# Fitting a nanobody to Imm1

The site on Imm1, an immunity protein from Variovorax, poses a mixed chemical problem. Aromatic and aliphatic side chains lie beside acidic ones and a loop with exposed backbone. A binder has to cover the greasy surface without stranding polar groups away from water.

Target sequence: MIDVTLNGELRAVASPQALRTALARFDADLPHYELWLCVPDGPSLCMLRSGPDAWLMHLRHPGDPGFTSEGDTARDGVAHYTLSNGQVDEYPLAWCIGLPRCHDAVVHFFASAGGRFDGVAWRES

Starting nanobody: EVQLVESGGGLVQTGDSLRLSCAASGSTPSILISAWFRQAPGKQRELVARVISQGSTAYADFAKVRFTISRDTAKQTVYLQMSSLRPEDTAVYYCAVQTPLGLYWGQGTQVTVSS

The predicted pose of the binder on its target:
Amino acid sequence: MIDVTLNGELRAVASPQALRTALARFDADLPHYELWLCVPDGPSLCMLRSGPDAWLMHLRHPGDPGFTSEGDTARDGVAHYTLSNGQVDEYPLAWCIGLPRCHDAVVHFFASAGGRFDGVAWRES
Amino acid sequence: EVQLVESGGGLVQTGDSLRLSCAASGSTPSILISAWFRQAPGKQRELVARVISQGSTAYADFAKVRFTISRDTAKQTVYLQMSSLRPEDTAVYYCAVQTPLGLYWGQGTQVTVSS
Repeated sequence: MIDVTLNGELRAVASPQALRTALARFDADLPHYELWLCVPDGPSLCMLRSGPDAWLMHLRHPGDPGFTSEGDTARDGVAHYTLSNGQVDEYPLAWCIGLPRCHDAVVHFFASAGGRFDGVAWRES
Repeated sequence: EVQLVESGGGLVQTGDSLRLSCAASGSTPSILISAWFRQAPGKQRELVARVISQGSTAYADFAKVRFTISRDTAKQTVYLQMSSLRPEDTAVYYCAVQTPLGLYWGQGTQVTVSS
């Protein structure tokens, strides 16, 4: 079972299609969010979104150095992200990828029980 | 760079409790995952417990009943409360934190449980 949490709140998600519908609603309703998908004692995926910008971190297992998304490496500057605990961090815009591709990666993770989506360029940490 | 300092280890008897602490210091980005691992002599390092930034926890099977991970975000400290300790819990316990910039490990604290 995959735990889906949005800003610290557990969400019941019955199917990959339900997840894709929920993601569209999250984007419409919220200016920013922190989303986690976790397989207990297994892979995890974090999506951090601020407005039109979002990036991903994928871990294959606990203790994995992990992978972060790689967007347009020519983008300068940072985006500000509000984490679920209220802390505001800055992250490179170069890590950010388009929201539809983030959605694809999140849905793929859910449907494959923790798989890393090939449609995202990943940088190993 | 993140520096992690574990404390609270020591020599105890079977059935005792211990609380391990791990304090993060230095120039730190947000911590997305805090975790405890352990490594006994001759064994591979294994997850004990982890907590994500949103508070959700996960435990290894051996830890589910007897150990509790918790976090004090204001102090940037993660704890491992261990109870009903057994000789097989003897290990070096390591704190680890995952940030967007990397995974960082503490130096470890020895826990020894005597018969």

All structures and binding changes here come from a model's assessment of each variant, not from measurement. Each mutant is built on the reference, the best design so far, and compared with it. Substitutions are always in the binder, and numbering runs sequentially along each chain.

## S53K and L103I

S53 in CDR2 hydrogen bonds to target E34 and W36, while L103 in CDR3 rests on target G63 and P65. Should we worry that these substitutions will hurt binding?

Prediction: Yes, binding is expected to worsen sharply.

K53 forms a salt bridge with target E34 and touches L83, but loses the W36 bond. I103 keeps leucine's partners. Lysine may fit poorly despite its complementary charge, though either substitution could be responsible.

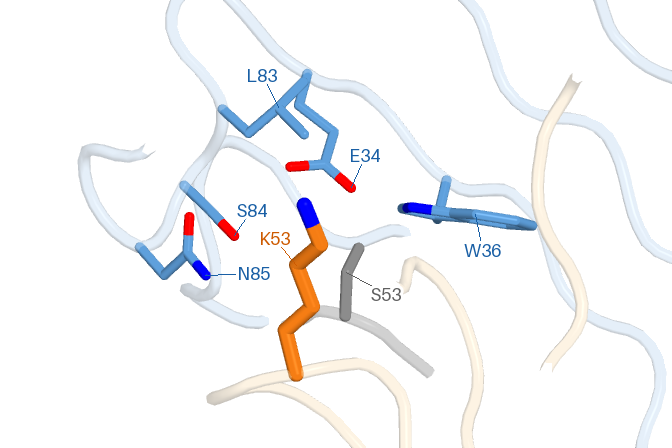
S53K beside target E34, W36 and L83, with the old side chain gray, the new one orange and the target blue. These views use one predicted model apiece and draw its polar contacts as dashes; the discussion ignores those that don't recur across predictions.

## S53Q and P100A

S53 bonds to target E34 and W36, and P100 in CDR3 sits against target W55, Y91 and W95. Would this mutant bind more weakly or more strongly?

Prediction: More strongly, most likely. Both substitutions enter the reference.

Q53 keeps the E34 bond and trades W36 for target L83 and N85. A100 retains proline's aromatic neighbors, so a methyl group may suffice there. The two contributions cannot be separated.

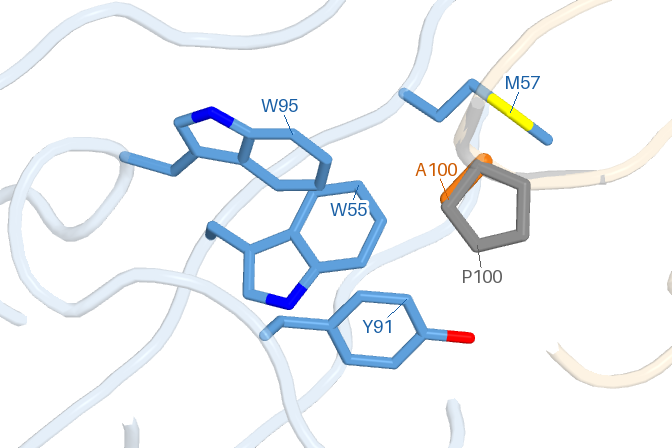
P100A beside target W55, Y91 and W95.

## I52E and S56T

In CDR2, I52 leans on target W36, while S56 has no consistent partner. Does this pair reduce affinity?

Prediction: Yes, computed affinity falls steeply.

E52 leaves W36 and only grazes target C38, and T56 remains unengaged. Replacing a hydrophobic contact with a carboxylate is the likelier cause.

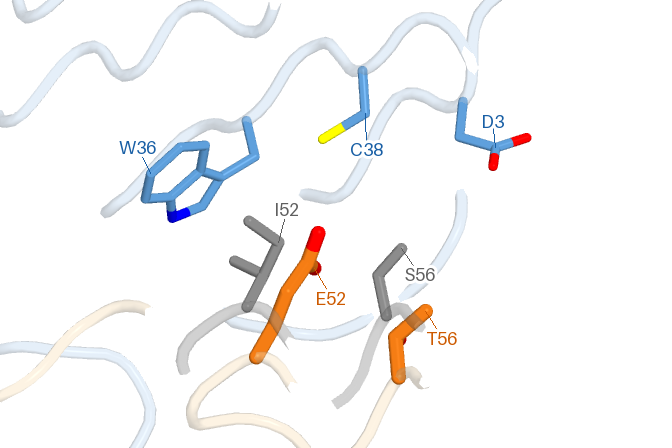
I52E and S56T with target D3, W36 and C38.

## L32Y and I52V

L32 in CDR1 and I52 both touch target W36. Is there reason to fear changing them together?

Prediction: Yes, binding is predicted to be far worse.

The model cannot place this binder reliably, so there are no new contacts to read. Tyrosine may crowd the site, or valine may cover too little of it.

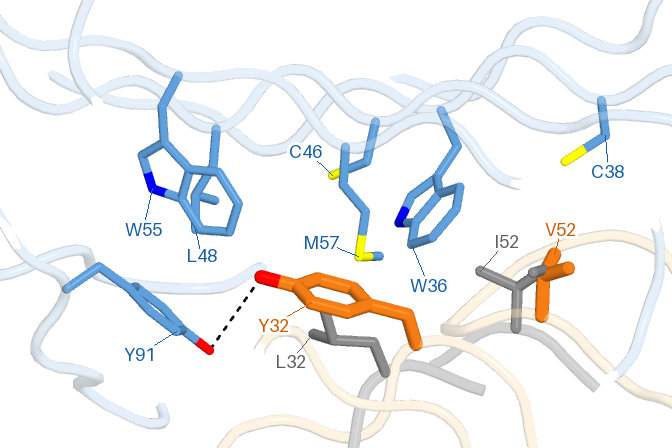
L32Y and I52V with target W36, W55 and M57.

## Q98W

Q98 in CDR3 touches target M57 and L59 and hydrogen bonds to the backbone of P65. Would tryptophan weaken binding or strengthen it?

Prediction: Strengthen it, most likely. Q98W is carried forward.

W98 lies against target L59, G63 and D64, bonding to the backbone of D64 and P65. The indole probably suits this loop because it offers a broad surface along with a hydrogen bond donor.

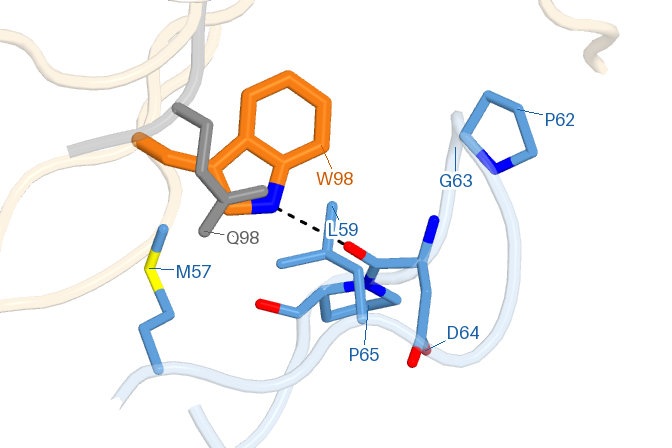
Q98W beside target L59, G63, D64 and P65.

## G102A

G102 in CDR3 only brushes target S125. Does adding a methyl group lower affinity?

Prediction: Yes, modelled affinity drops.

A102 is no more engaged than glycine. Some contacts appear elsewhere, but CDR1 loses contacts with target D89, W55 and M57. Glycine may permit a loop shape that seats the binder better.

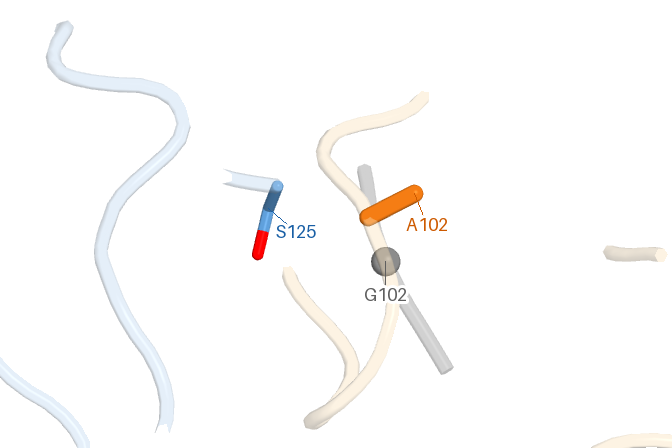
G102A beside target S125.

## S30N and R50Y

S30 in CDR1 bonds to target D89 through both side chain and backbone, and R50 in CDR2 touches target P62. Could these substitutions spoil binding?

Prediction: Yes, a large loss is expected.

No dependable binding pose emerges. Asparagine might disturb the close hydrogen bonding at D89, but the tyrosine could equally be at fault.

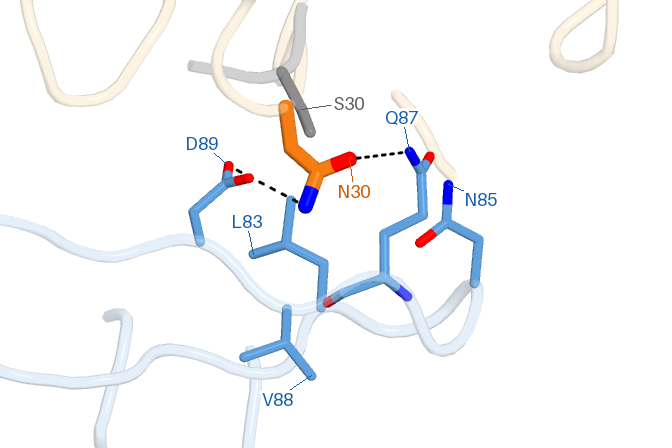
S30N beside target L83, Q87 and D89.

## R50I

Here R50, which rests on target P62, changes alone. Is the mutant weaker or stronger than the reference?

Prediction: Weaker, most likely.

I50 hardly reaches P62, and a salt bridge between binder K64 and target D41 disappears. Arginine's long, flexible chain may provide reach that isoleucine lacks.

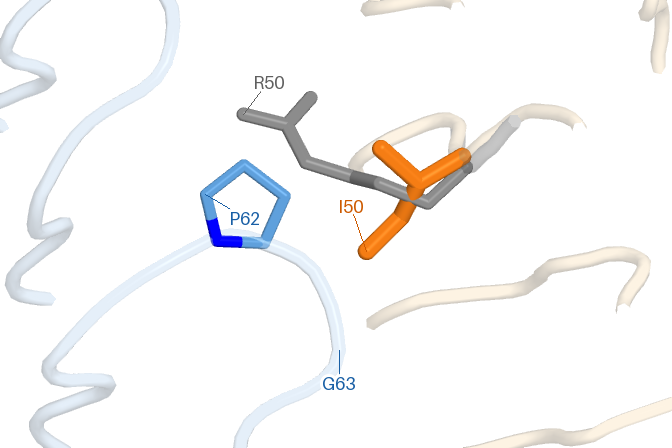
R50I beside target P62 and G63.

## P29F

P29 in CDR1 sits against target D89. Does phenylalanine cost affinity?

Prediction: No, computed affinity rises. P29F joins the reference.

F29 reaches target Y91 and W95, the aromatic patch that binder A100 also touches. Added packing between rings plausibly explains the gain.

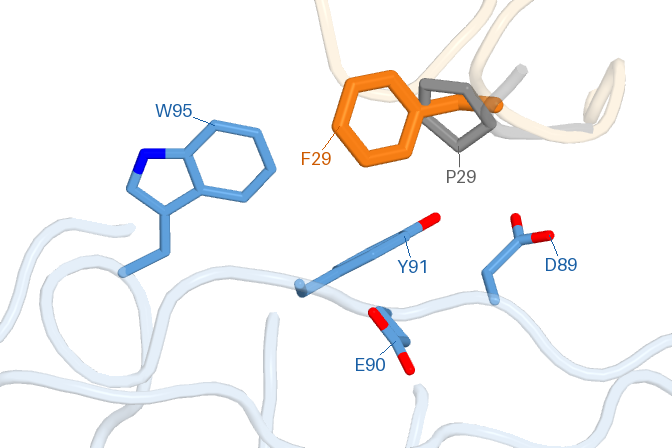
P29F beside target D89, Y91 and W95.

## Y59W and A100H

Y59 in CDR2 skims target D41, while A100 nestles against target W55, Y91 and W95. Should enlarging both worry us?

Prediction: Yes, modelled binding is much worse.

W59 stays peripheral. H100 keeps the aromatic contacts and bonds to the backbone of target E90, but binder F29 loses Y91 and W95. Histidine may crowd it off their shared patch, although this pair does not isolate that effect.

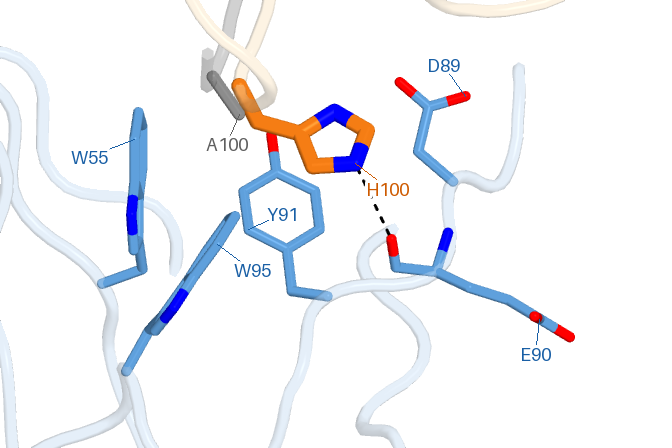
A100H beside target W55, E90, Y91 and W95.

## W98V

W98 covers target L59, P62 and G63 and bonds to the D64 backbone. Would valine loosen binding or tighten it?

Prediction: Loosen it, most likely by a lot.

V98 touches target M57 and L59 but loses the other loop contacts and the hydrogen bond. Hydrophobicity alone seems insufficient: glutamine and tryptophan both reach farther and can bond to the backbone.

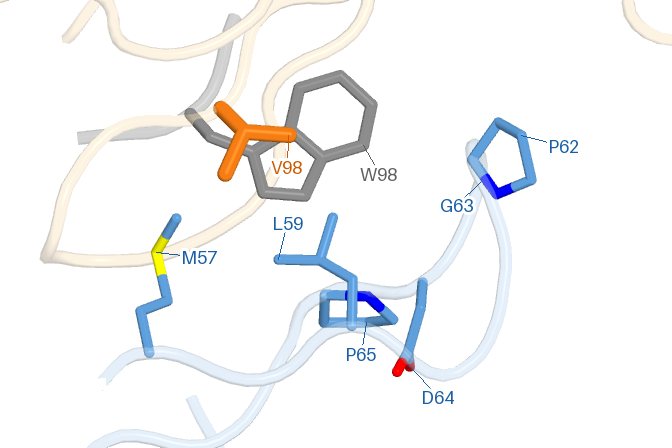
W98V beside target M57, L59, G63 and D64.

## Y59E

Y59 makes only glancing contact with target D41. Does glutamate reduce affinity?

Prediction: No, computed affinity is about steady. The reference keeps Y59.

E59 also barely meets D41, probably leaving the charge too peripheral to matter.

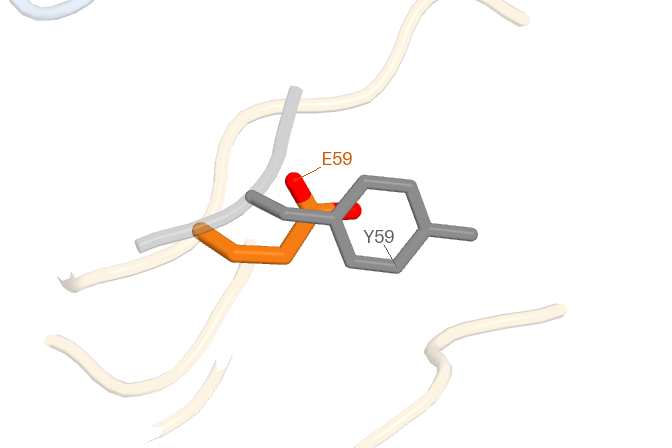
Y59E, with no target residue close enough to be drawn.

## L32N and L103G

L32 lies among target W36, W55 and M57, and L103 touches target P65. Is replacing both leucines a risk?

Prediction: Yes, binding is expected to suffer badly.

The model finds no convincing placement. Both substitutions remove hydrophobic surface, a plausible cause that no contacts can confirm.

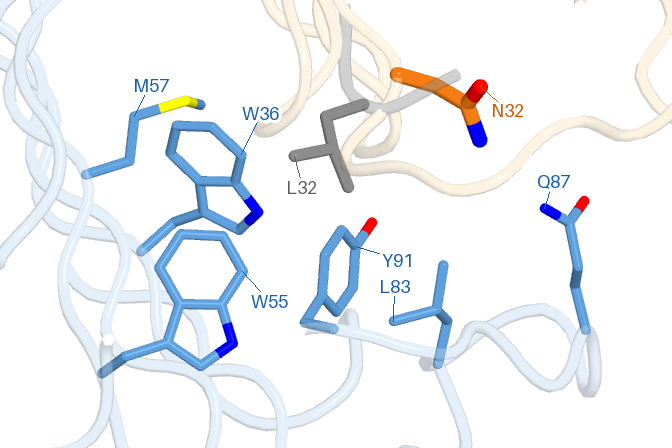
L32N with target W36, W55 and M57.

## Q53S and Q54A

Q53 bonds to target E34 and N85 and touches L83. Its CDR2 neighbor Q54 bonds to target T5 and the G8 backbone and touches W36. Would shortening both give weaker or stronger binding?

Prediction: Stronger, most likely. Both substitutions are kept.

S53 bonds to target E34, as does the backbone of A54. Binder F29 gains contact with target D89, and binder L32 with target L83. Smaller residues may let the loops settle better, though neither earns the credit alone.

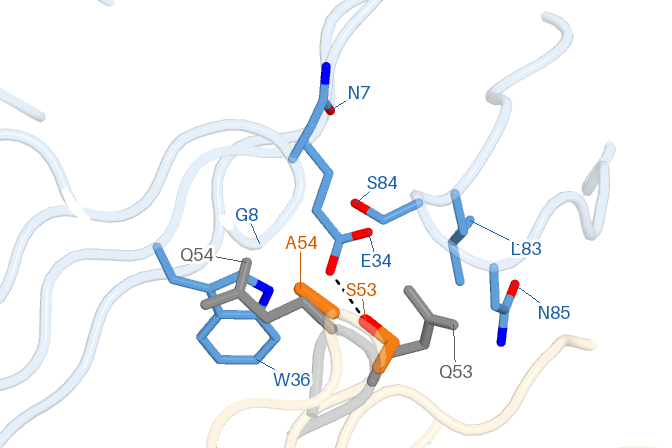
Q53S and Q54A beside target G8, E34, W36 and N85.

## S30H and I31R

In CDR1, S30 bonds to target Q87 and D89, while I31 has no lasting contact. Does this pair lower affinity?

Prediction: Yes, modelled affinity falls a long way.

R31 takes over bonds to Q87 and D89, and H30 bonds to the backbone of target E90. Binder F29 loses target D89, Y91 and W95, suggesting that the loop shifts at the expense of aromatic packing.

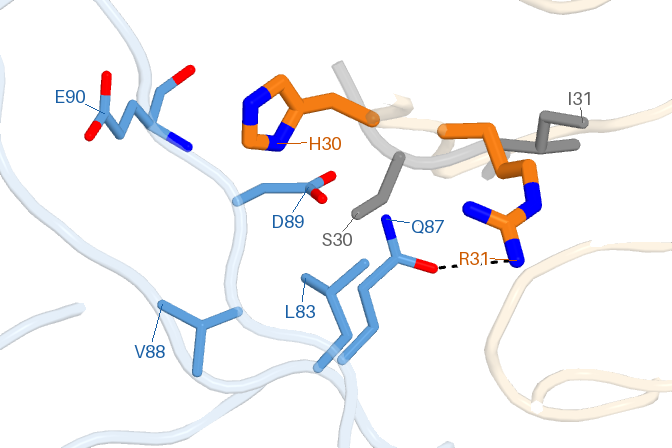
S30H and I31R beside target Q87, D89 and E90.

## W98F and L101V

In CDR3, W98 touches target L59 and G63 and bonds to the D64 backbone, while L101 rests on target W95. Should these substitutions concern us?

Prediction: Yes, much weaker binding is expected.

Both new residues keep those packing partners, but F98 cannot donate the hydrogen bond, and binder F29 loses target D89 and W95. The missing donor, the shorter valine or both may be responsible.

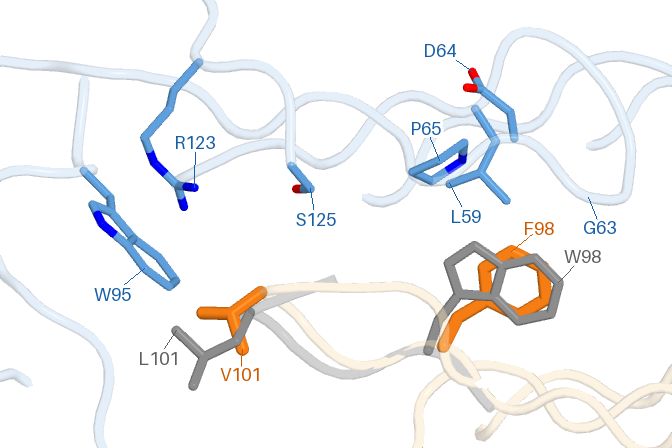
W98F and L101V beside target L59, G63, D64 and W95.

## The final design

The best design is the Q53S and Q54A mutant, predicted to bind far better than the start, with a confidently modelled interface. It carries P29F, Q54A, Q98W and P100A, with position 53 back to serine.

Final sequence: EVQLVESGGGLVQTGDSLRLSCAASGSTFSILISAWFRQAPGKQRELVARVISAGSTAYADFAKVRFTISRDTAKQTVYLQMSSLRPEDTAVYYCAVWTALGLYWGQGTQVTVSS

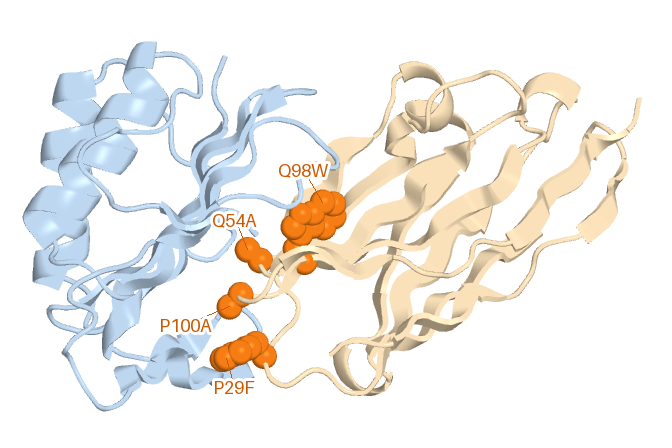
The final complex, with the target pale blue, the binder pale orange and side chains that differ from the start as orange spheres.

## What Imm1 wants from a binder

The predictions favor aromatic side chains at two binder positions: phenylalanine at 29 against target Y91 and W95, and tryptophan at 98, packing on target L59 and G63 while bonding to the D64 backbone. Around them, the best model keeps aliphatic residues at 32, 33 and 52 over target W36, and leucines at 101 and 103.

Elsewhere they favor small residues: serines at 30 and 53 to bond with target D89 and E34, alanines at 54 and 100, and glycine at 102. Except for glycine, that evidence comes from paired substitutions. Arginine is preferred at 50, while 59 tolerates glutamate.

The predictions argue against putting polar residues over target W36, removing the donor at 98, or displacing binder F29. An added salt bridge or hydrogen bond is no assurance of better predicted binding when existing contacts are lost along the way.